Designing a minibinder for an MSF1-domain-containing protein

This site poses a problem of mixed chemistry: a binder must cover a patch of aliphatic and aromatic side chains while accommodating the arginines and asparagines around it. The target is an MSF1-domain-containing protein from Saccharomycetales, and the binder is a helical protein of 63 residues.

Target sequence: MVLWYRSEHNYDFNFATVSLAYFIRYPNPFASHVLSDDTIERFVDAEGKLHSTRIIYKQGKLPRFVRPFLKKVGGTWILEKSIINPQTCEMQTWTSNLDHRRILQVHESAHYKSKSLNAPSTSVRYDVSFSSNFGSWGIKDRIESWSYTRFGENLNKSKKGMFFVMSSLKEHGWNKLREMQIAIKHQPIVEE

Starting binder: MDKEERAKELVKELKKQYKRLRDVDKKEMVEIAKELIEFFDNPDEVYFFLTLFFKALLEKKKK

Here is the predicted structure of the unmutated complex.
């Protein structure tokens, strides 16, 4: 069974600010569960589009009812791909977990669009699917339902993180954003 | 080469490539380029976002 989560959101920032914030958003105060991000590949193609691939390590918790069946797991590796098309003012993103896929497969895509480079807003549509190959049919449904609910909470945190970065760029300057990000990186990670 | 000189070279090259940018304040462009160099190591990434921001500035000024 596959569960779908679909959401729309609007950022009151121009496309240049939103697209930049997407790549520099980690760390931020709303993403303490993101432990690292590493760019594997980033290039501009012949059409002028920016292609990026990142590997992200996220600290996360599995549902308690599946933990006895698994070795201790500290986090999850995420593959992120993105394409920015400055001609159409669009950014397309795709993310998927690379490990623990028998338990849960999460596929997220997002489509950012603005009317023009200077338009004061940028819309985004999220499309996310959840599926499990774990155990009996009843356990699969519980994993998928749990993931659906938790993803709504995580998406809200992600939106707050993006807004924080974009507001910092606009209101406080890029130096101040960088100083705060350095300070966050040197703080110990606190378990919830 | 230091970040100030790198930023000045990138802005100079961008202004040669896009004639419409010649009227944009060089000081402002250099400051944005310096910040992008701090966030990105790859010159192609810096150039991409520098171009994106300055084209947005040009559209803003046409109003």
């Amino acid at each position: 069974m596959v569960l779908w989560y679909r959401s729309e959101h609007n950022y009151d920032f121009n496309f240049a600010t939103v697209s930049l914030a997407y790549f520099i958003r980690y760390p931020n105060p709303f993403a303490s569960h993101v432990l690292s991000d590493d760019t594997i590949e980033r290039f501009v193609d012949a059409e002028g589009k920016l292609h990026s691939t990142r590997i992200i390590y996220k600290q996360g918790k599995l549902p308690r009812f599946v933990r006895p069946f698994l070795k201790k797991v500290g986090g999850t590796w995420i593959l992120e791909k993105s394409i920015i098309n400055p001609q159409t003012c669009e950014m397309q993103t795709w993310t998927s977990n690379l490990d623990h896929r028998r338990i849960l497969q999460v596929h997220e895509s997002a489509h950012y669009k603005s009317k023009s480079l200077n338009a004061p807003s940028t819309s985004v549509r999220y499309d996310v699917s959840f599926s499990s190959n774990f155990g009996s049919w009843g356990i699969k449904d519980r994993i998928e339902s749990w993931s659906y609910t938790r993803f709504g909470e995580n998406l809200n945190k992600s939106k707050k993180g993006m807004f924080f970065v974009m507001s910092s760029l606009k209101e406080h300057g890029w130096n101040k954003l960088r100083e705060m990000q350095i300070a966050i990186k040197h703080q110990p990670i606190v378990e919830e | 080469m230091d970040k100030e000189e790198r930023a000045k070279e990138l802005v100079k090259e961008l202004k040669k490539q896009y004639k419409r940018l010649r009227d944009v304040d060089k000081k402002e462009m250099v400051e944005i380029a310096k910040e992008l160099i701090e966030f990105f190591d790859n010159p192609d990434e810096v150039y991409f976002f520098l171009t994106l921001f300055f084209k947005a500035l040009l559209e803003k000024k046409k109003k």

All structures here, and the effect of every edit, are computed predictions rather than measurements.

In the starting model, the binder meets the target through its third and fourth helices and the loop between them. This design is the first running best, and each variant is made from, and compared with, the running best of the moment.

1. Problem: Is the target predicted to be bound less tightly after F49Y/F53L? Solution: Yes, less tightly. On the binder's fourth helix, Phe49 lies against target Ser19, Leu20, Phe23, Leu50 and Ile84, while Phe53 meets target Ala16, Leu20 and Trp174. The variant cannot be placed reliably, so its contacts are unknown. Tyrosine may bring a hydroxyl into largely oily surroundings, and leucine may underfill the space of a ring, but the effects cannot be separated. The starting design stays.

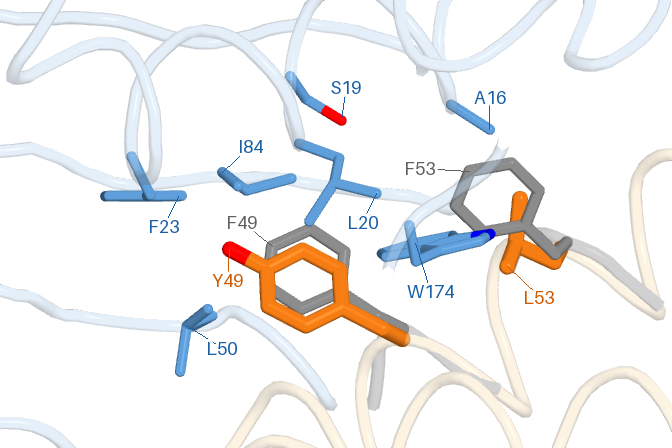
F49Y/F53L, with old side chains in gray, new ones in orange and target residues, including Leu20, Phe23 and Trp174, in blue. Each close-up shows one of several predicted models, with close polar atoms joined by dashes; the description keeps to bonds found in a majority of the models.

2. Problem: Evaluate D44I/A56L: is the predicted binder better, worse or equivalent? Solution: Far better. Early in the binder's fourth helix, Asp44 only grazes target Val44, whereas Ile44 rests against target Arg42, as binder Asn42 now does too. Farther along, Ala56 touches target Leu117, and Leu56 extends to Asn118 as well. Binder Phe48 loses target Val44, and binder Lys55 and Lys60 loosen their contacts. Larger nonpolar side chains at both ends of the site probably outweigh those losses, though neither edit is tested alone. Both are carried forward.

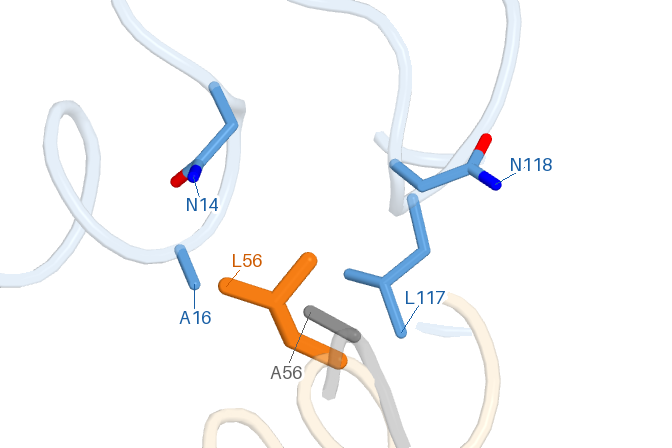
A56L beside target Asn14, Ala16, Leu117 and Asn118.

3. Problem: Does F39I/L56I impair predicted binding? Solution: Yes, severely. Phe39, on the binder's third helix, spans target Ile24, Trp174, Leu177 and Arg178, but Ile39 reaches only Ile24 and Trp174. Binder Ile56 keeps target Leu117 and gives up Asn118, and the salt bridge from binder Glu38 to target Arg178 disappears. Isoleucine branches close to the backbone and seems to lack the reach needed at one or both positions. Neither edit is kept.

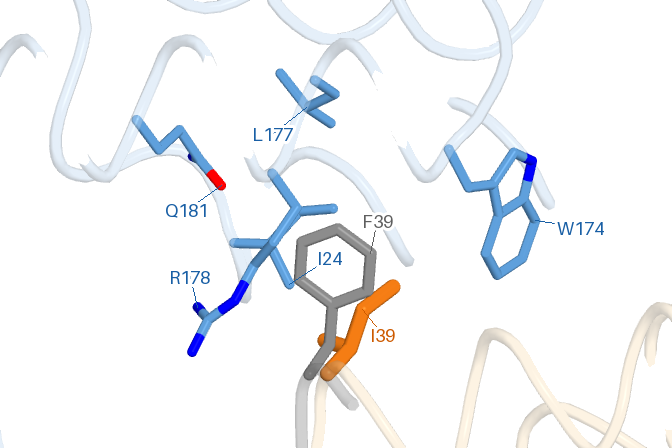
F39I among target Ile24, Trp174, Leu177 and Arg178.

4. Problem: Had the binder carried F39Y/N42W, would it be expected to hold the target more firmly? Solution: No, far less firmly. In the running best, Phe39 sits between target Ile24 and the helix bearing Trp174, and the binder's loop residue Asn42 touches target Arg42. The variant has no trustworthy bound arrangement. A buried hydroxyl or a bulky indole in the loop could be responsible, and both edits are dropped.

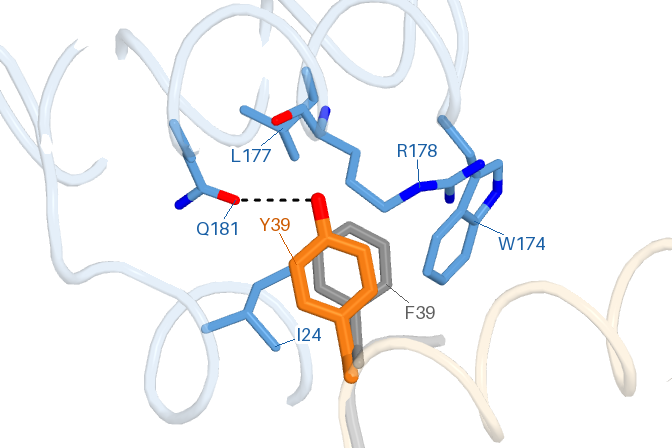
F39Y with target Ile24, Trp174, Leu177 and Arg178.

5. Problem: Will modelled binding be less tight after F39L/F48S? Solution: Yes, much less tight. The edits remove the binder ring that reaches target Leu177 and Arg178, along with the fourth-helix ring that covers target Leu50, Ile84 and Pro86. Where the variant would sit is uncertain. Lost nonpolar surface is a likely cause, since leucine is smaller than phenylalanine and serine is both small and polar. The running best stands.

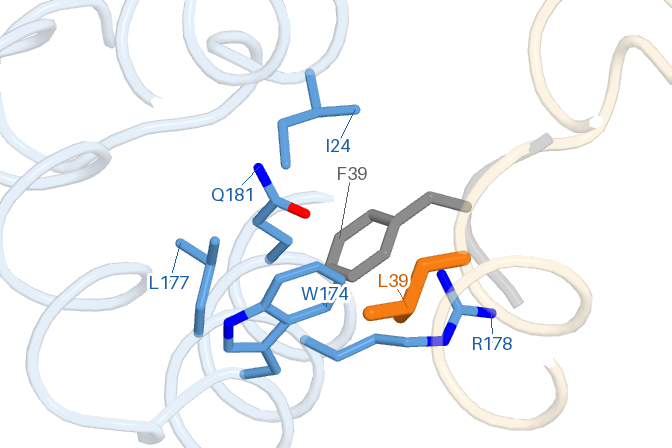
F39L, with the variant laid onto the earlier design's pose, near target Ile24, Trp174, Leu177 and Arg178.

6. Problem: Evaluate E13K/E35K: better, worse or equivalent in predicted binding? Solution: Better. Position 13, on the binder's first helix, makes no lasting contact with the target in either form. On the third helix, Lys35 lies against target Trp174, as Glu35 did, and binder Glu38 loses its salt bridge with target Arg178. The contacts do not explain the gain, although a positive side chain may suit an electron-rich indole better than a carboxylate does. Both edits enter the running best.

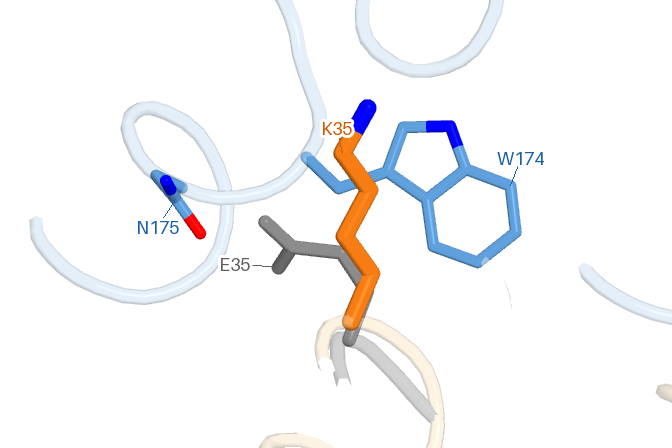
E35K next to target Trp174 and Asn175.

7. Problem: Is E38L/N42D predicted to impair binding? Solution: No, it is left about the same. On the binder's third helix, Leu38 retains the backbone hydrogen bond that Glu38 makes with target Arg178 and adds packing against Trp174, Asn175 and Arg178. Binder Asp42 touches target Arg42 as Asn42 did, now with a salt bridge, and binder Glu59 picks up target Leu117. The added contacts bring no clear benefit, perhaps because stripping water from charged groups offsets them. The edits are not adopted here.

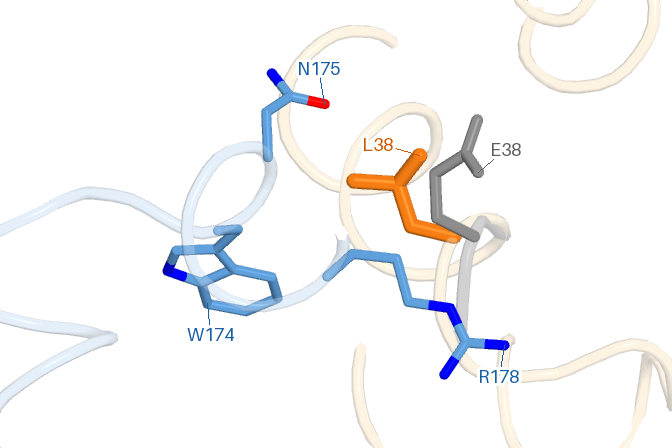
E38L alongside target Trp174, Asn175 and Arg178.

8. Problem: With K27E/K35E/K63Q, would the predicted hold on the target be firmer? Solution: No, far weaker. Binder positions 27, on the third helix, and 63, at the chain's end, have no consistent target partner before or after. Unlike Lys35, Glu35 fails to engage target Trp174 here. The binder shifts, its Phe39 also leaves Trp174, and its Glu38 loses the backbone hydrogen bond to target Arg178. Earlier designs occupy the site with Glu35, so the combined move toward negative charge may matter more than that edit alone. All three are discarded.

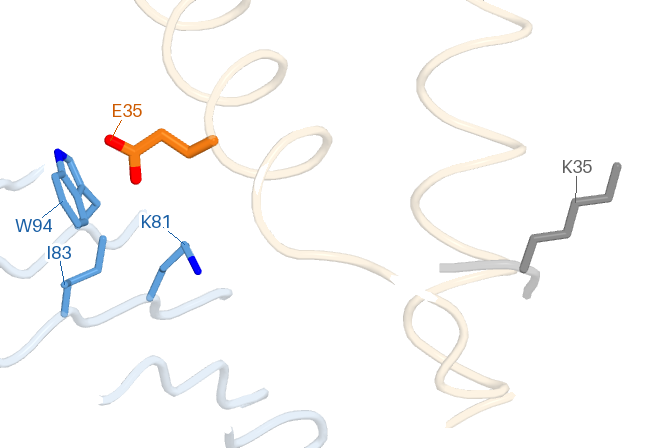
K35E, with the old binder laid onto the new pose, and target Lys81, Ile83 and Trp94.

9. Problem: Is the target expected to be bound less tightly after L36W/F53Y? Solution: Yes, far less tightly. Binder Leu36 and Phe53 converge from neighbouring helices on target Leu20 and Trp174, with Phe53 also touching Ala16. No dependable placement emerges for the variant. An indole may overcrowd this shared space, and a tyrosine hydroxyl may find no partner there. The running best is unchanged.

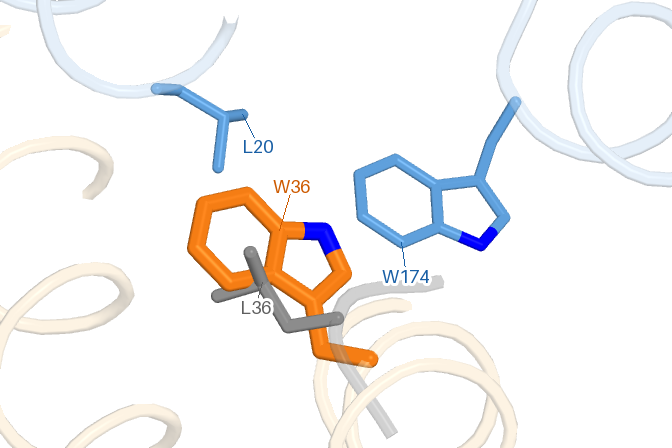
L36W with target Leu20 and Trp174.

10. Problem: Evaluate E45D/F53L: does the prediction give a better, worse or equivalent binder? Solution: A worse binder. On the binder's fourth helix, Asp45 preserves the salt bridge that Glu45 makes with target Arg42, but binder Asn42 and Ile44 lose touch with that arginine. Leu53 keeps target Trp174 while surrendering Ala16 and Leu20. Both variants containing F53L fare worse, which suggests that the ring is useful, though the edit never appears alone. Neither edit is retained.

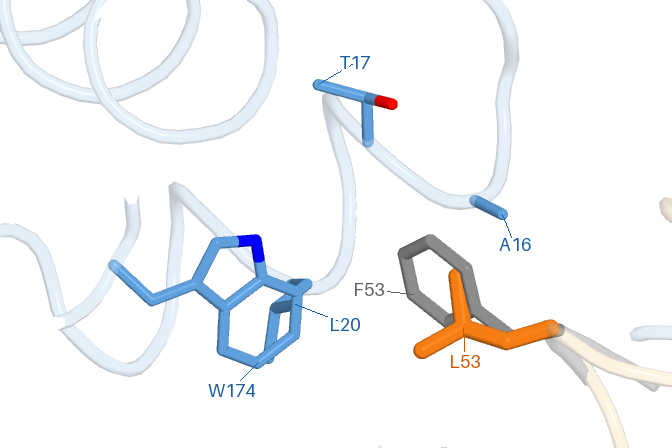
F53L near target Ala16, Thr17, Leu20 and Trp174.

11. Problem: Does K35S/L36M/N42D impair modelled binding? Solution: Yes, it is impaired. Binder Ser35 and Met36 both still touch target Trp174, but Met36 lacks the contact that Leu36 makes with target Leu20. Binder Asp42 again pairs with target Arg42, and binder Phe49 regains target Leu50. Because N42D is tolerated in variant 7, suspicion falls on the short, uncharged serine or the flexible methionine. The variant is set aside.

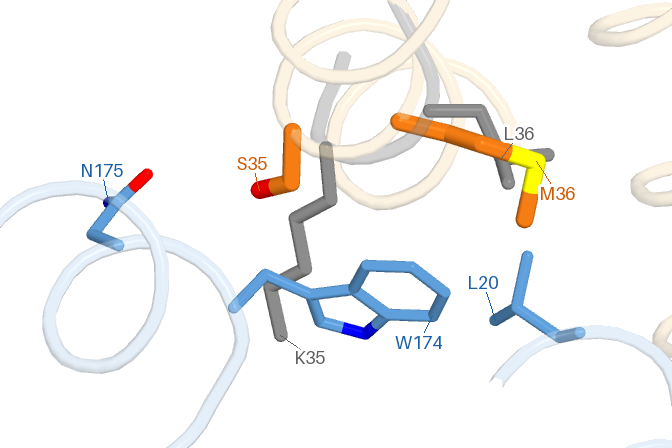
K35S/L36M beside target Leu20, Trp174 and Asn175.

12. Problem: Had the binder carried K35W/K55Y, would its computed grip be firmer? Solution: No, much weaker. Binder Trp35 touches target Ile24 in addition to Trp174. On the binder's fourth helix, Tyr55 settles against target Leu117, which Lys55 only brushes, and binder Ile32 gains contact with Trp174. These gains do not account for the result, although the removal of two positive charges may contribute. Both lysines stay.

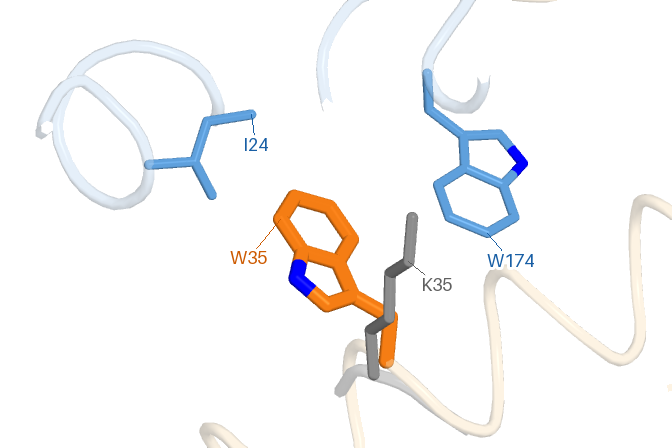
K35W, with the old binder laid onto the new pose, by target Ile24 and Trp174.

13. Problem: Will predicted binding be less tight after F40V/N42I? Solution: Yes, by a wide margin. Both edits lie in the binder's loop, where Phe40 covers target Leu20, Phe23 and Ile24, and Asn42 meets target Arg42. The variant's position on the target is unresolved. Valine may leave a cavity, and two side chains branched near the backbone may strain the turn. Neither edit goes forward.

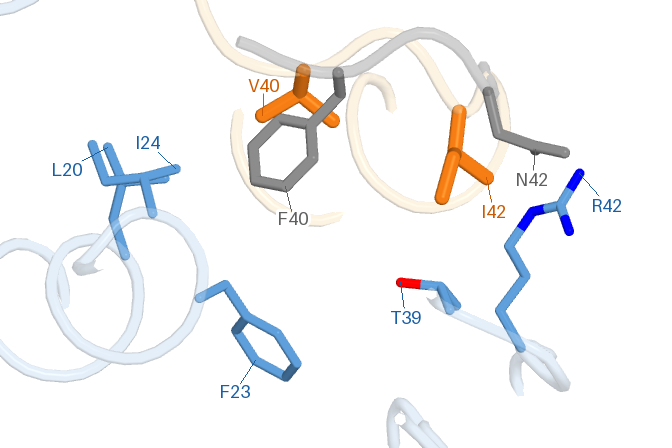
F40V/N42I with target Leu20, Phe23, Ile24 and Arg42.

14. Problem: Evaluate E38L/N42D/K60I: is binding expected to be better, worse or equivalent? Solution: Better. Binder Leu38 keeps the backbone hydrogen bond to target Arg178 and leans on Asn175, while binder Asp42 adds its salt bridge with target Arg42. Late in the binder's fourth helix, Ile60 only skims target Asn118, as Lys60 did. K60I is the sole difference from variant 7, so it appears to tip the balance in this combination, for reasons the contacts do not reveal. All three edits are carried forward.

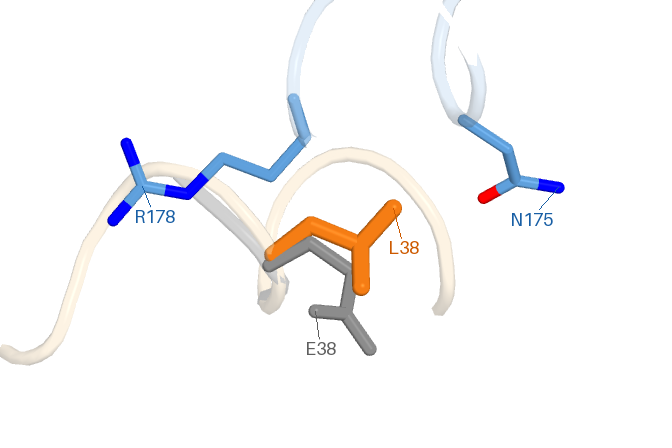
E38L next to target Asn175 and Arg178.

15. Problem: Does K16E/I32Q/E59K impair computed binding? Solution: Yes, it does. Position 16, on the binder's first helix, has no stable target contact either way. On the third helix, Gln32 meets target Trp174, which Ile32 scarcely reaches. On the fourth, Lys59 stays against target Asn118 but lacks the backbone hydrogen bond of Glu59. That loss is a plausible cause, though the other edits may share the blame. The running best remains.

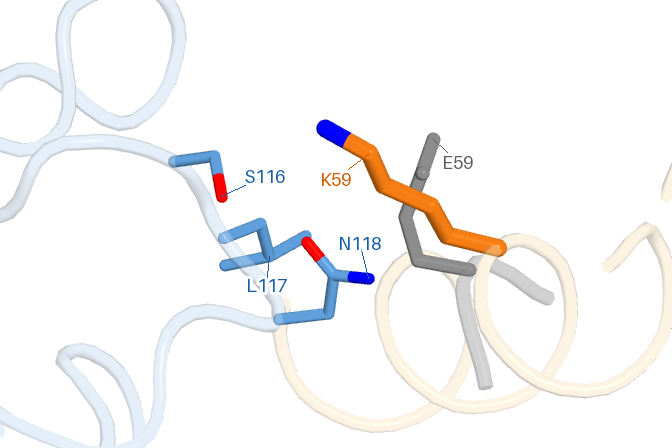
E59K near target Ser116, Leu117 and Asn118.

The best design overall is variant 14, which carries E13K/E35K/E38L/N42D/D44I/A56L/K60I. It is predicted to bind far better than the starting design, and its interface is modelled with confidence.

Final binder: MDKEERAKELVKKLKKQYKRLRDVDKKEMVEIAKKLILFFDDPIEVYFFLTLFFKLLLEIKKK

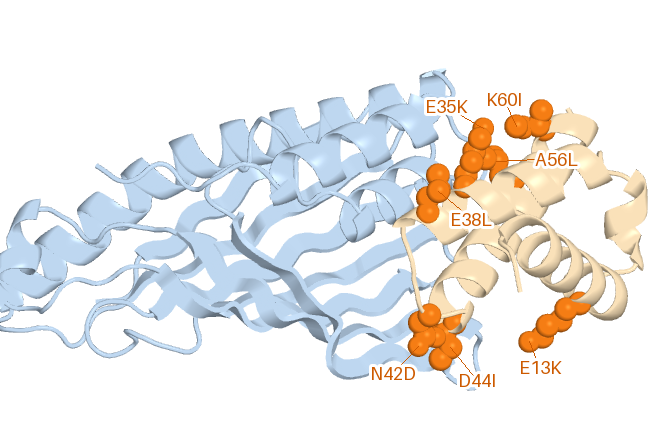
The whole final complex, with the target in pale blue, the binder in pale orange and side chains that differ from the start as orange spheres.

For this target, the predictions favor a nonpolar centre built from binder Leu36, Phe39, Phe40, Phe49 and Phe53, which together cover target Leu20, Phe23, Ile24 and Trp174. Binder Phe48 and Leu52 extend that surface toward target Pro86. Variants that shrink, enlarge or add hydroxyls to the tested residues of this surface all fare worse, although each carries more than one edit.

Around the centre, the predictions favor aliphatic Ile44 and acidic Asp42 and Glu45 on the binder facing target Arg42, with binder Leu56 reaching target Leu117 and Asn118. They also favor binder Lys35 beside target Trp174, backbone hydrogen bonds linking binder Leu38 to target Arg178 and binder Glu59 to target Asn118, and binder Ile60 in company with Leu38 and Asp42. They argue against replacing the central phenylalanines, against bulky nonpolar residues at binder position 42, and against removing Lys35 together with other lysines, at least in the combinations tried.